User: How does this nanobody sit on its target, an ArsR family transcriptional regulator from Mesobacillus foraminis?

Target: MKHTIETITAFQLLKFLSSVNRLNMLRLLLDDERTVNEMMVFLNLGKKSVNLDINRLKRARMVNVKRRGQVNFYSLNPDFKYIEFIKCLIDYLPCKEIKLKI

Starting nanobody: QVQLVESGGGLVQAGGSLRLSCAASGRTFSNYIMAWFRQAPGKEREFVAAVNSNGITYYADSVKGRFTISRDNAKNTVFLQMNSLKPEDTAVYYCAAQVINIGGRRADYYDYWGQGTQVTVSS

The predicted pose of the binder on its target:
């Protein structure tokens, strides 16, 4: 059986990761599965911003979606091509350093 | 240089209600993610509820539907309304704050903590 292979270039991935909000979203998703509401609260973001970024992660196959009742739960896709790079990056950069000084 | 002071704890019968308050001092309360945690004797500190700067809330499953977190930015105050209290809710309740961009259900996400207020629910 032939499968359509989803590809994301290293350049596209690095552009996505160049955002504090998106890095922190990945940190939450690495830690546990999350809903949009939980991400809005803990990232201090609006629904539109969270949906924009989570949909980008979905299209890149970086996250899986599991529906429980009427609520979608998102988690990092363990089969994502660059998953070990993501884990390493997040583990190396403590969340407080990612926040940058105000 | 943020100080958090909890109040409103006490002894209450099962099924009763309490309202906790957390007064915050600091320059920009409105930008904080504010949370309540609790710690029962011999147990780890556990997440109860959070509210972000836009007033969006998140609750632990064990308190959802019974507890309500809210904030009053004009008064630099966060509240926890606790209804239908159970003996299992007995704990020291802590107010916590995170100034920027990532909170969570884990205590290590929060930079500032109050001293706690005791809540005891008798059967």
């Amino acid at each position: 059986m032939k499968h359509t292979i989803e590809t994301i270039t290293a350049f596209q991935l690095l552009k996505f990761l160049s955002s504090v909000n998106r890095l922190n979203m990945l940190r939450l998703l690495l830690d546990d599965e999350r809903t949009v509401n939980e991400m809005m609260v803990f990232l201090n973001l609006g629904k539109k911003s969270v949906n924009l970024d989570i949909n980008r992660l979905k299209r890149a196959r970086m996250v899986n979606v599991k529906r429980r009742g009427q609520v979608n739960f998102y988690s990092l896709n363990p089969d994502f091509k660059y998953i070990e790079f993501i884990k390493c990056l997040i583990d190396y950069l403590p969340c407080k350093e990612i926040k940058l000084k105000i | 240089q943020v100080q958090l002071v909890e109040s409103g704890g006490g002894l209450v019968q099962a099924g009763g209600s309490l309202r906790l308050s957390c007064a915050a001092s600091g320059r920009t309360f409105s930008n904080y993610i504010m949370a309540w945690f609790r710690q029962a004797p011999g147990k780890e500190r556990e997440f109860v509820a959070a509210v972000n700067s836009n007033g969006i809330t998140y609750y632990a499953d064990s308190v959802k539907g019974r507890f309500t977190i809210s904030r009053d930015n004009a008064k630099n105050t966060v509240f926890l309304q606790m209804n239908s209290l159970k003996p299992e809710d007995t704990a020291v309740y802590y107010c916590a704050a995170q100034v920027i961009n990532i909170g969570g259900r884990r205590a290590d996400y929060y930079d500032y903590w109050g001293q706690g207020t005791q809540v005891t629910v008798s059967s």

Reply: All structures and outcomes here are computed, with no experimental check. Numbering is sequential along each chain, not by an antibody scheme.

The nanobody's Ile33, Phe47, Ala50 and Tyr58 gather around target Phe42, while CDR2 hydrogen-bonds to target Glu38, Met40 and Asn44. In CDR3, Ile102 rests against target Asn24, Arg27, Leu28 and Cys95, and Arg105 and Arg106 pair with nearby acidic residues. This design is the baseline until a mutant surpasses it.

User: What happens if the nanobody gets Ile33 to Asn, Ile56 to Val and Gln98 to Asp?

Reply: Predicted binding is much weaker, and no reliable pose emerges. In the baseline, Ile33 touches target Phe42 and Asn44, Ile56 covers Met40 and Val41, and Gln98 has no lasting contact. Reduced hydrophobic packing is a plausible cause.

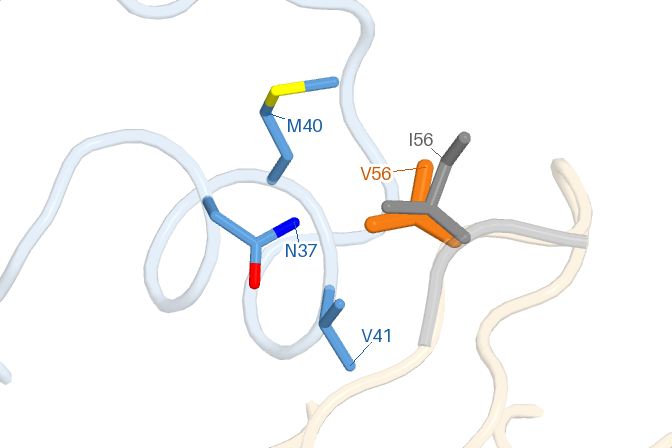
Ile56 to Val on the baseline pose, near target Asn37, Met40 and Val41, with the old side chain gray, the new orange and the target blue. Here and below, any dashes link polar atoms that lie close in one sampled model; only those that persist from model to model count as bonds in the text.

User: And Asn54 to Val with Gly104 to Asp?

Reply: The pair is expected to reduce affinity sharply. Asn54 only grazes target Asn44, and Gly104 grazes Phe42. Such light contacts do not explain why the mutant lacks a convincing pose.

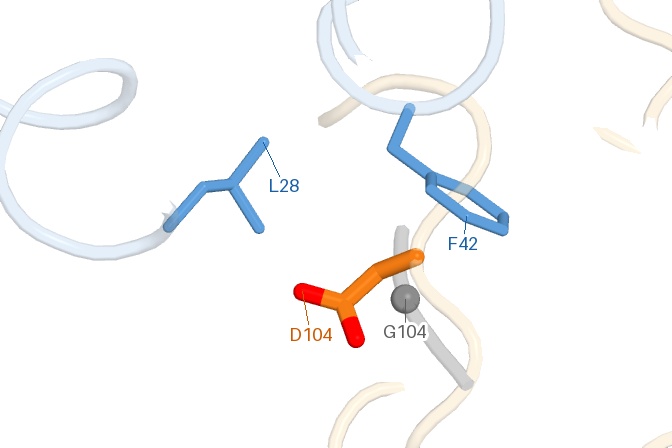
Gly104 to Asp on the baseline pose, with target Leu28 and Phe42.

User: What about Gly104 to Met alone?

Reply: This is expected to be a far weaker binder, with no settled pose. Glycine is tiny and permits unusual backbone angles, so CDR3 may need its compactness or flexibility beside target Phe42.

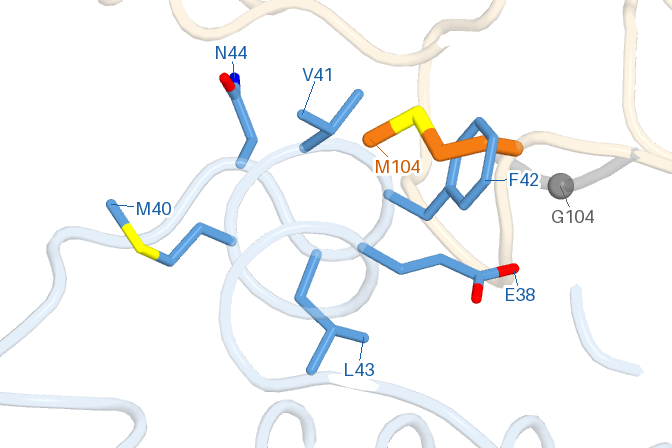
Gly104 to Met on the baseline pose, with target Glu38 and Met40 through Asn44.

User: How does Ser53 to Arg fare?

Reply: Predicted binding is far weaker. Ser53 hydrogen-bonds to target Asn44 through both backbone and side chain. A long, charged arginine probably cannot reproduce that close fit, and its placement on the target is uncertain.

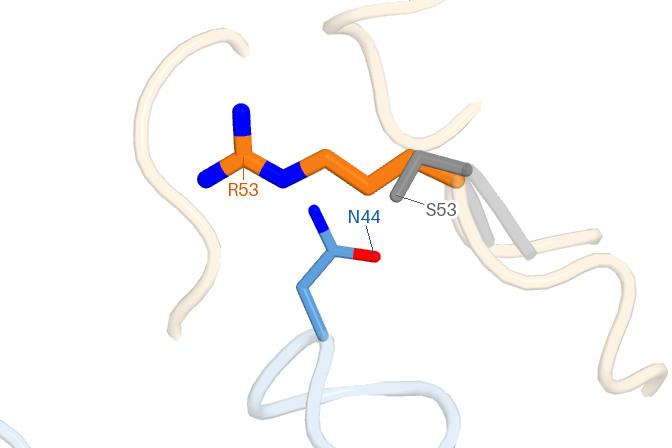
Ser53 to Arg on the baseline pose, with target Asn44.

User: Take Asn52 to Gln, Ile56 to Leu and Arg106 to Tyr.

Reply: Together they are expected to reduce affinity greatly, leaving no dependable pose. Asn52 hydrogen-bonds to the target's Met40 backbone, Ile56 lies against Met40 and Val41, and Arg106 forms a salt bridge with Asp31. Altered reach, shape or charge could each be responsible.

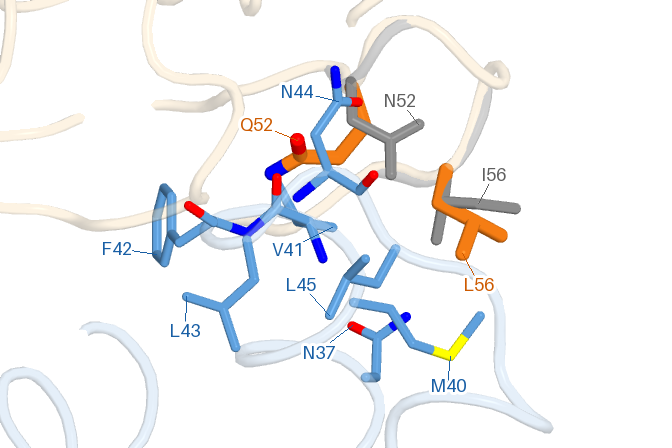
Ile56 to Leu and Asn52 to Gln on the baseline pose, with target Asn37 and Met40 through Leu45.

User: What of Asn54 to Thr, Gly104 to Trp and Tyr109 to Asp?

Reply: A much weaker binder is expected, and its pose is unresolved. Aspartate removes the ring that meets target Cys95, while tryptophan may crowd the loop near Phe42. Asn54 has little contact to lose.

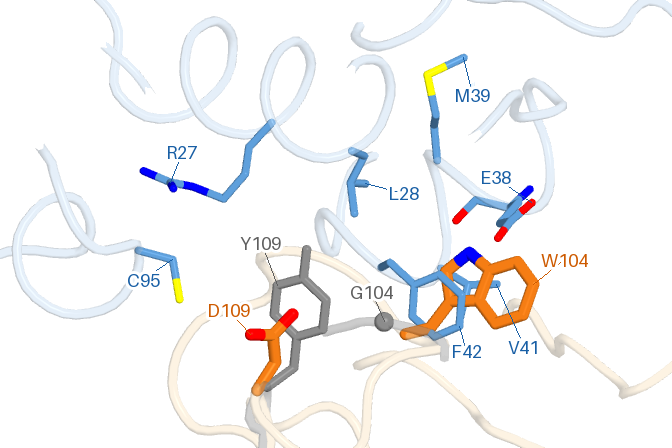
Tyr109 to Asp and Gly104 to Trp on the baseline pose, with target residues including Leu28, Phe42 and Cys95.

User: And Ile33 to Ala, Ser53 to Arg and Gly104 to Phe?

Reply: Predicted binding is weaker, and the nanobody docks differently. Ala33 loses target Phe42 and Asn44. Arg53 trades Asn44 for a salt bridge with Asp32, close to the like-charged Arg34, and Phe104 meets target Asp91. The new contacts apparently do not repay the losses.

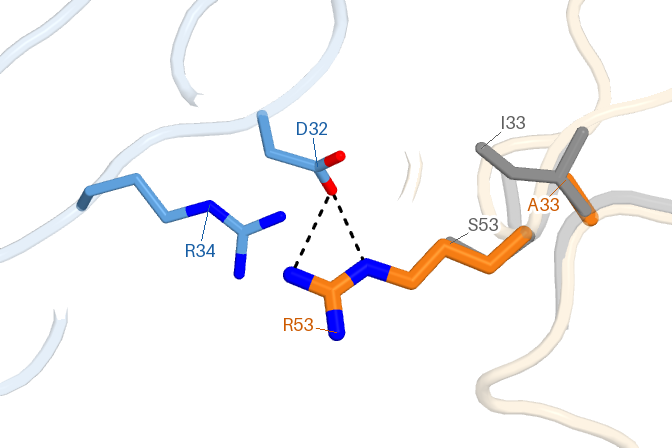
Ser53 to Arg and Ile33 to Ala, with the old binder laid onto the new pose, near target Asp32 and Arg34.

User: How about Ile33 to Gln, Val99 to Ile and Tyr110 to Trp?

Reply: These are expected to reduce affinity severely, and no clear pose forms. Val99 has no persistent contact and Tyr110 only brushes target Phe42. That makes the polar replacement of Ile33 against Phe42 a suspect, though it is not isolated.

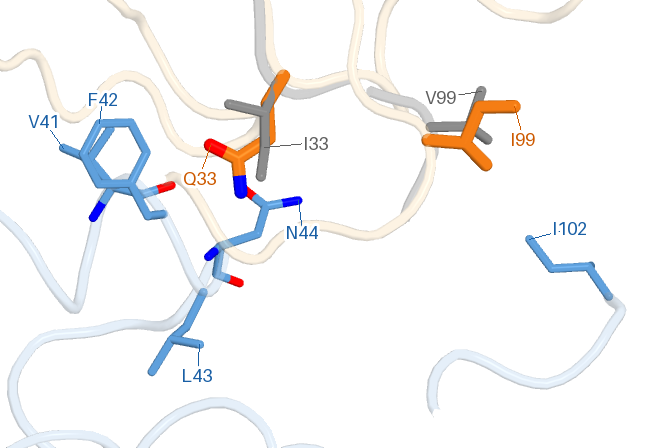
Ile33 to Gln and Val99 to Ile on the baseline pose, with target residues including Val41 through Asn44.

User: What do Ile102 to Pro and Gly103 to Trp do?

Reply: They are expected to enhance affinity, so this mutant becomes the baseline. Pro102 still touches target Asn24 and Arg27, adds Ile98 and makes a backbone hydrogen bond with Leu28. Trp103 gives up glycine's backbone bond to Phe42 but lies against Arg27 and Cys95.

The nanobody's Asn101 now bonds to that Phe42 backbone, Val99 bonds to target Asn44 and Ile100 reaches Leu43, although Ala50 leaves Phe42. The gain may come from this broader CDR3 contact.

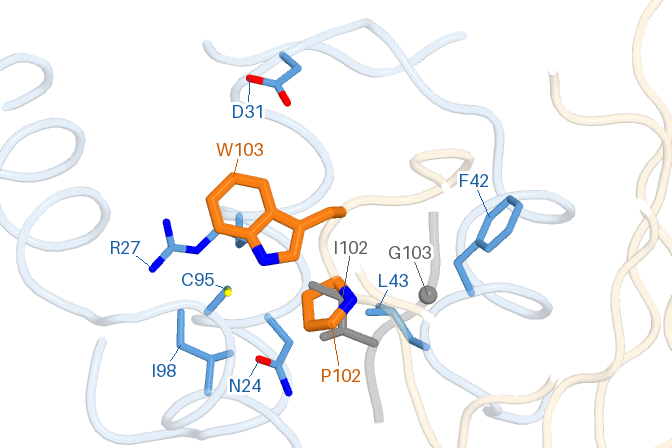
Ile102 to Pro and Gly103 to Trp, with target residues including Asn24, Arg27, Phe42 and Cys95.

User: From there, what about Thr57 to Ile, Ile100 to Glu and Trp103 to Gly?

Reply: This is expected to be a weaker binder, so the baseline stays. Ile57 keeps threonine's backbone bond to target Asn37, but Glu100 loses the packing on target Leu43, Lys99 and Leu100. As the pose shifts, Gly103 bonds to the Phe42 backbone and gives up Arg27 and Cys95. The lost packing may explain the decline.

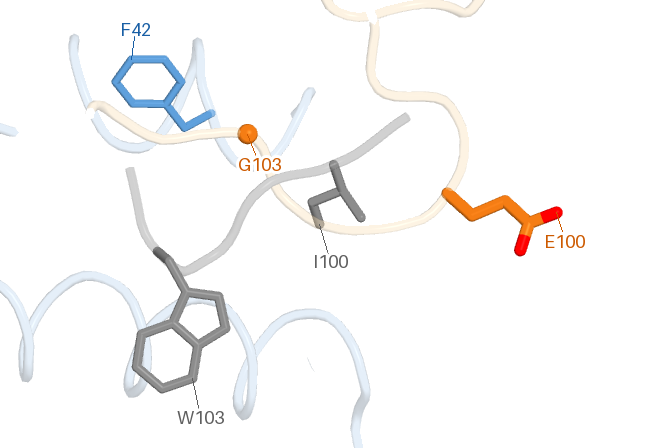
Trp103 to Gly and Ile100 to Glu, with the old binder laid onto the new pose, near target Phe42.

User: And Tyr58 to Leu, Ile100 to Glu and Trp103 to Ala?

Reply: Predicted binding is stronger, making this the new baseline. Leu58 loses tyrosine's hydrogen bond to target Glu38 but still covers Glu38, Val41 and Phe42. Ala103 leaves Arg27 and Cys95 to pack against Phe42 and bond to its backbone. In the shifted pose, the nanobody's Pro102 and Tyr109 touch target Leu28, and Tyr109 hydrogen-bonds to Asp31.

Glu100 again lacks a stable contact, so the difference from the previous mutant presumably lies in Leu58, alanine's methyl group or the retained Thr57.

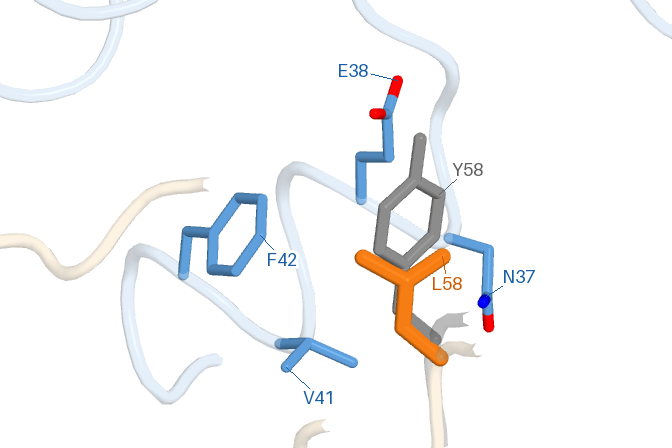
Tyr58 to Leu, with target Asn37, Glu38, Val41 and Phe42.

User: What follows from Asn54 to Phe, Gly104 to Pro and Tyr109 to Phe?

Reply: The set is expected to reduce affinity steeply, with no trustworthy pose. Phe109 lacks the hydroxyl that bonds to target Asp31, proline constrains the loop beside Phe42, and Phe54 adds bulk near Asn44 through Gly46. Any of these could contribute.

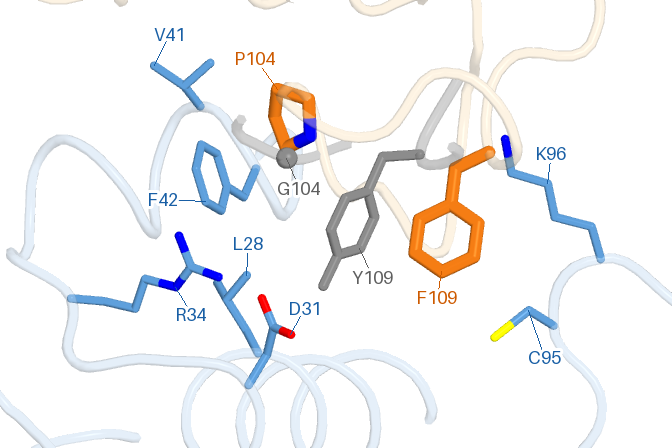
Tyr109 to Phe and Gly104 to Pro, with target residues including Leu28, Asp31 and Phe42.

User: Consider Asn52 to Leu, Leu58 to Ile and Ala103 to Gly.

Reply: Predicted binding is much weaker, and the docking is uncertain. Leucine's side chain cannot make Asn52's hydrogen bond to the target's Met40 backbone. The other replacements change the branching and remove a methyl group against Phe42, perhaps loosening the fit.

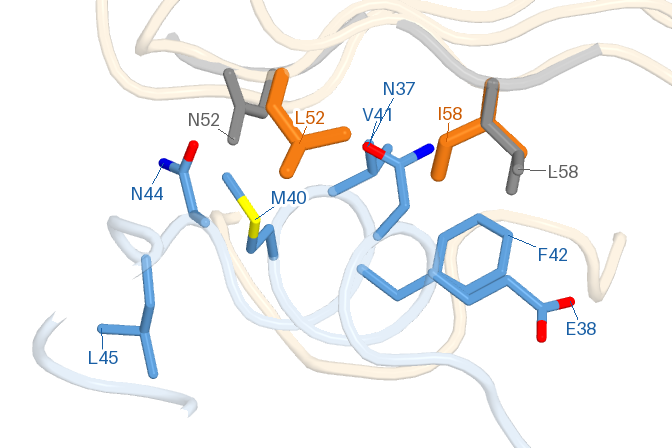
Asn52 to Leu and Leu58 to Ile on the baseline pose, with target residues including Met40, Val41 and Phe42.

User: What about Ser53 to Gln, Leu58 to Lys and Arg106 to Ile?

Reply: This mutant is expected to be a far weaker binder and finds no firm pose. Glutamine may overshoot target Asn44, lysine brings charge to the hydrophobic Val41 and Phe42, and isoleucine cannot form the salt bridge with Asp31.

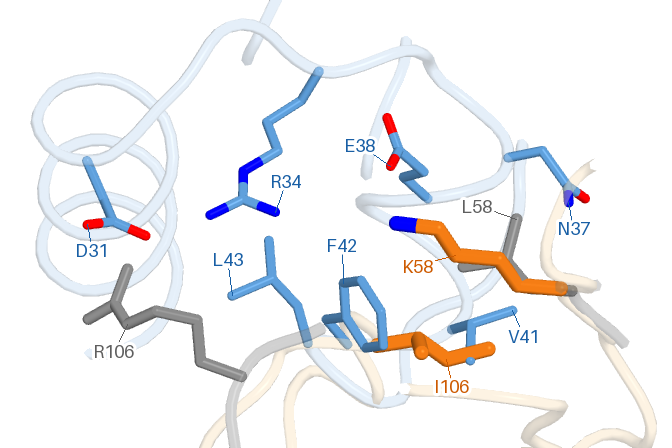
Leu58 to Lys and Arg106 to Ile on the baseline pose, with target residues including Asp31, Val41 and Phe42.

User: And Asn31 to Phe, Asn54 to Thr and Gly104 to Ser?

Reply: These are expected to reduce affinity. Phe31 keeps the backbone bond to target Asn44, and positions 54 and 104 still make only glancing contact. The nanobody's Asn101 gains target Leu43, but Tyr109 leaves Leu28 and Arg105 approaches the like-charged Arg34, which may outweigh that gain.

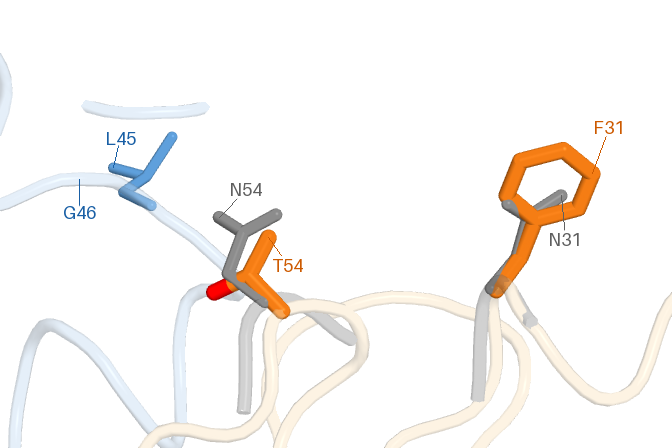
Asn31 to Phe and Asn54 to Thr, with target Leu45 and Gly46.

User: What does Pro102 to Leu do?

Reply: It is expected to enhance affinity and is carried forward. Proline touches target Asn24, Leu28 and Leu43, whereas leucine swaps Leu43 for Arg27. The nanobody's Glu100 now reaches target Cys95 and Lys96, and Asn101 makes a backbone hydrogen bond to Asn24. A longer side chain and freer backbone probably seat CDR3 better against this helix.

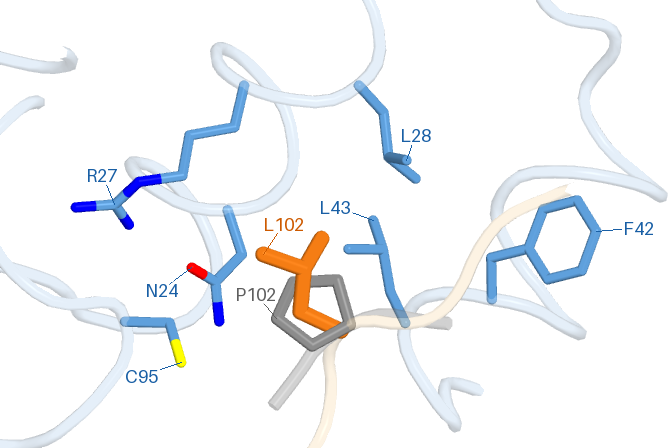
Pro102 to Leu, with target residues including Asn24, Arg27 and Leu28.

User: Which design is best overall?

Reply: That last mutant, whose predicted binding is much stronger than the starting design's, with a confidently modelled interface. Relative to the start, it carries Tyr58 to Leu, Ile100 to Glu, Ile102 to Leu and Gly103 to Ala.

Final nanobody: QVQLVESGGGLVQAGGSLRLSCAASGRTFSNYIMAWFRQAPGKEREFVAAVNSNGITLYADSVKGRFTISRDNAKNTVFLQMNSLKPEDTAVYYCAAQVENLAGRRADYYDYWGQGTQVTVSS

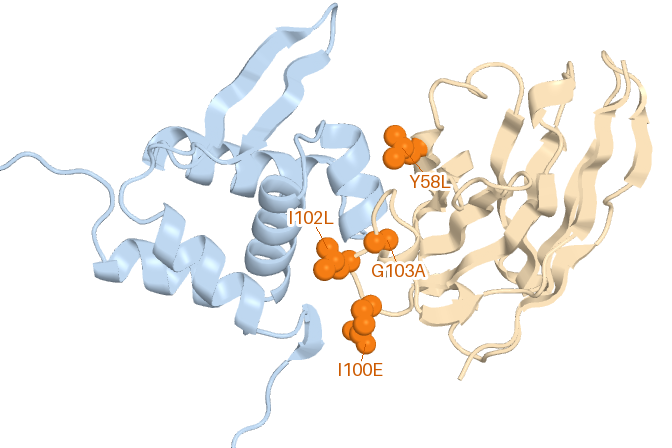
The whole final complex, target pale blue and binder pale orange, with side chains that differ from the start as orange spheres.

User: What does this target want from a binder?

Reply: The predictions favor hydrophobic cover for target Met40, Val41 and Phe42, supplied by the nanobody's Ile33, Phe47, Ile56, Leu58 and Ala103. Short polar side chains at 52 and 53 suit the target's Met40 backbone and Asn44. In CDR3, leucine is preferred to proline at 102, against target Asn24, Arg27 and Leu28. Arg105 and Arg106 complement target Glu38 and Asp31, and Tyr109 both covers Leu28 and bonds to Asp31.

The clearest things to avoid, each supported by a single replacement, are arginine at 53 and methionine at 104, where every mutant lacking glycine has weaker predicted binding. More tentatively, because these come only in combinations, the predictions disfavor polar residues at 33, charge at 58, and losing Asn52, Arg106 or Tyr109.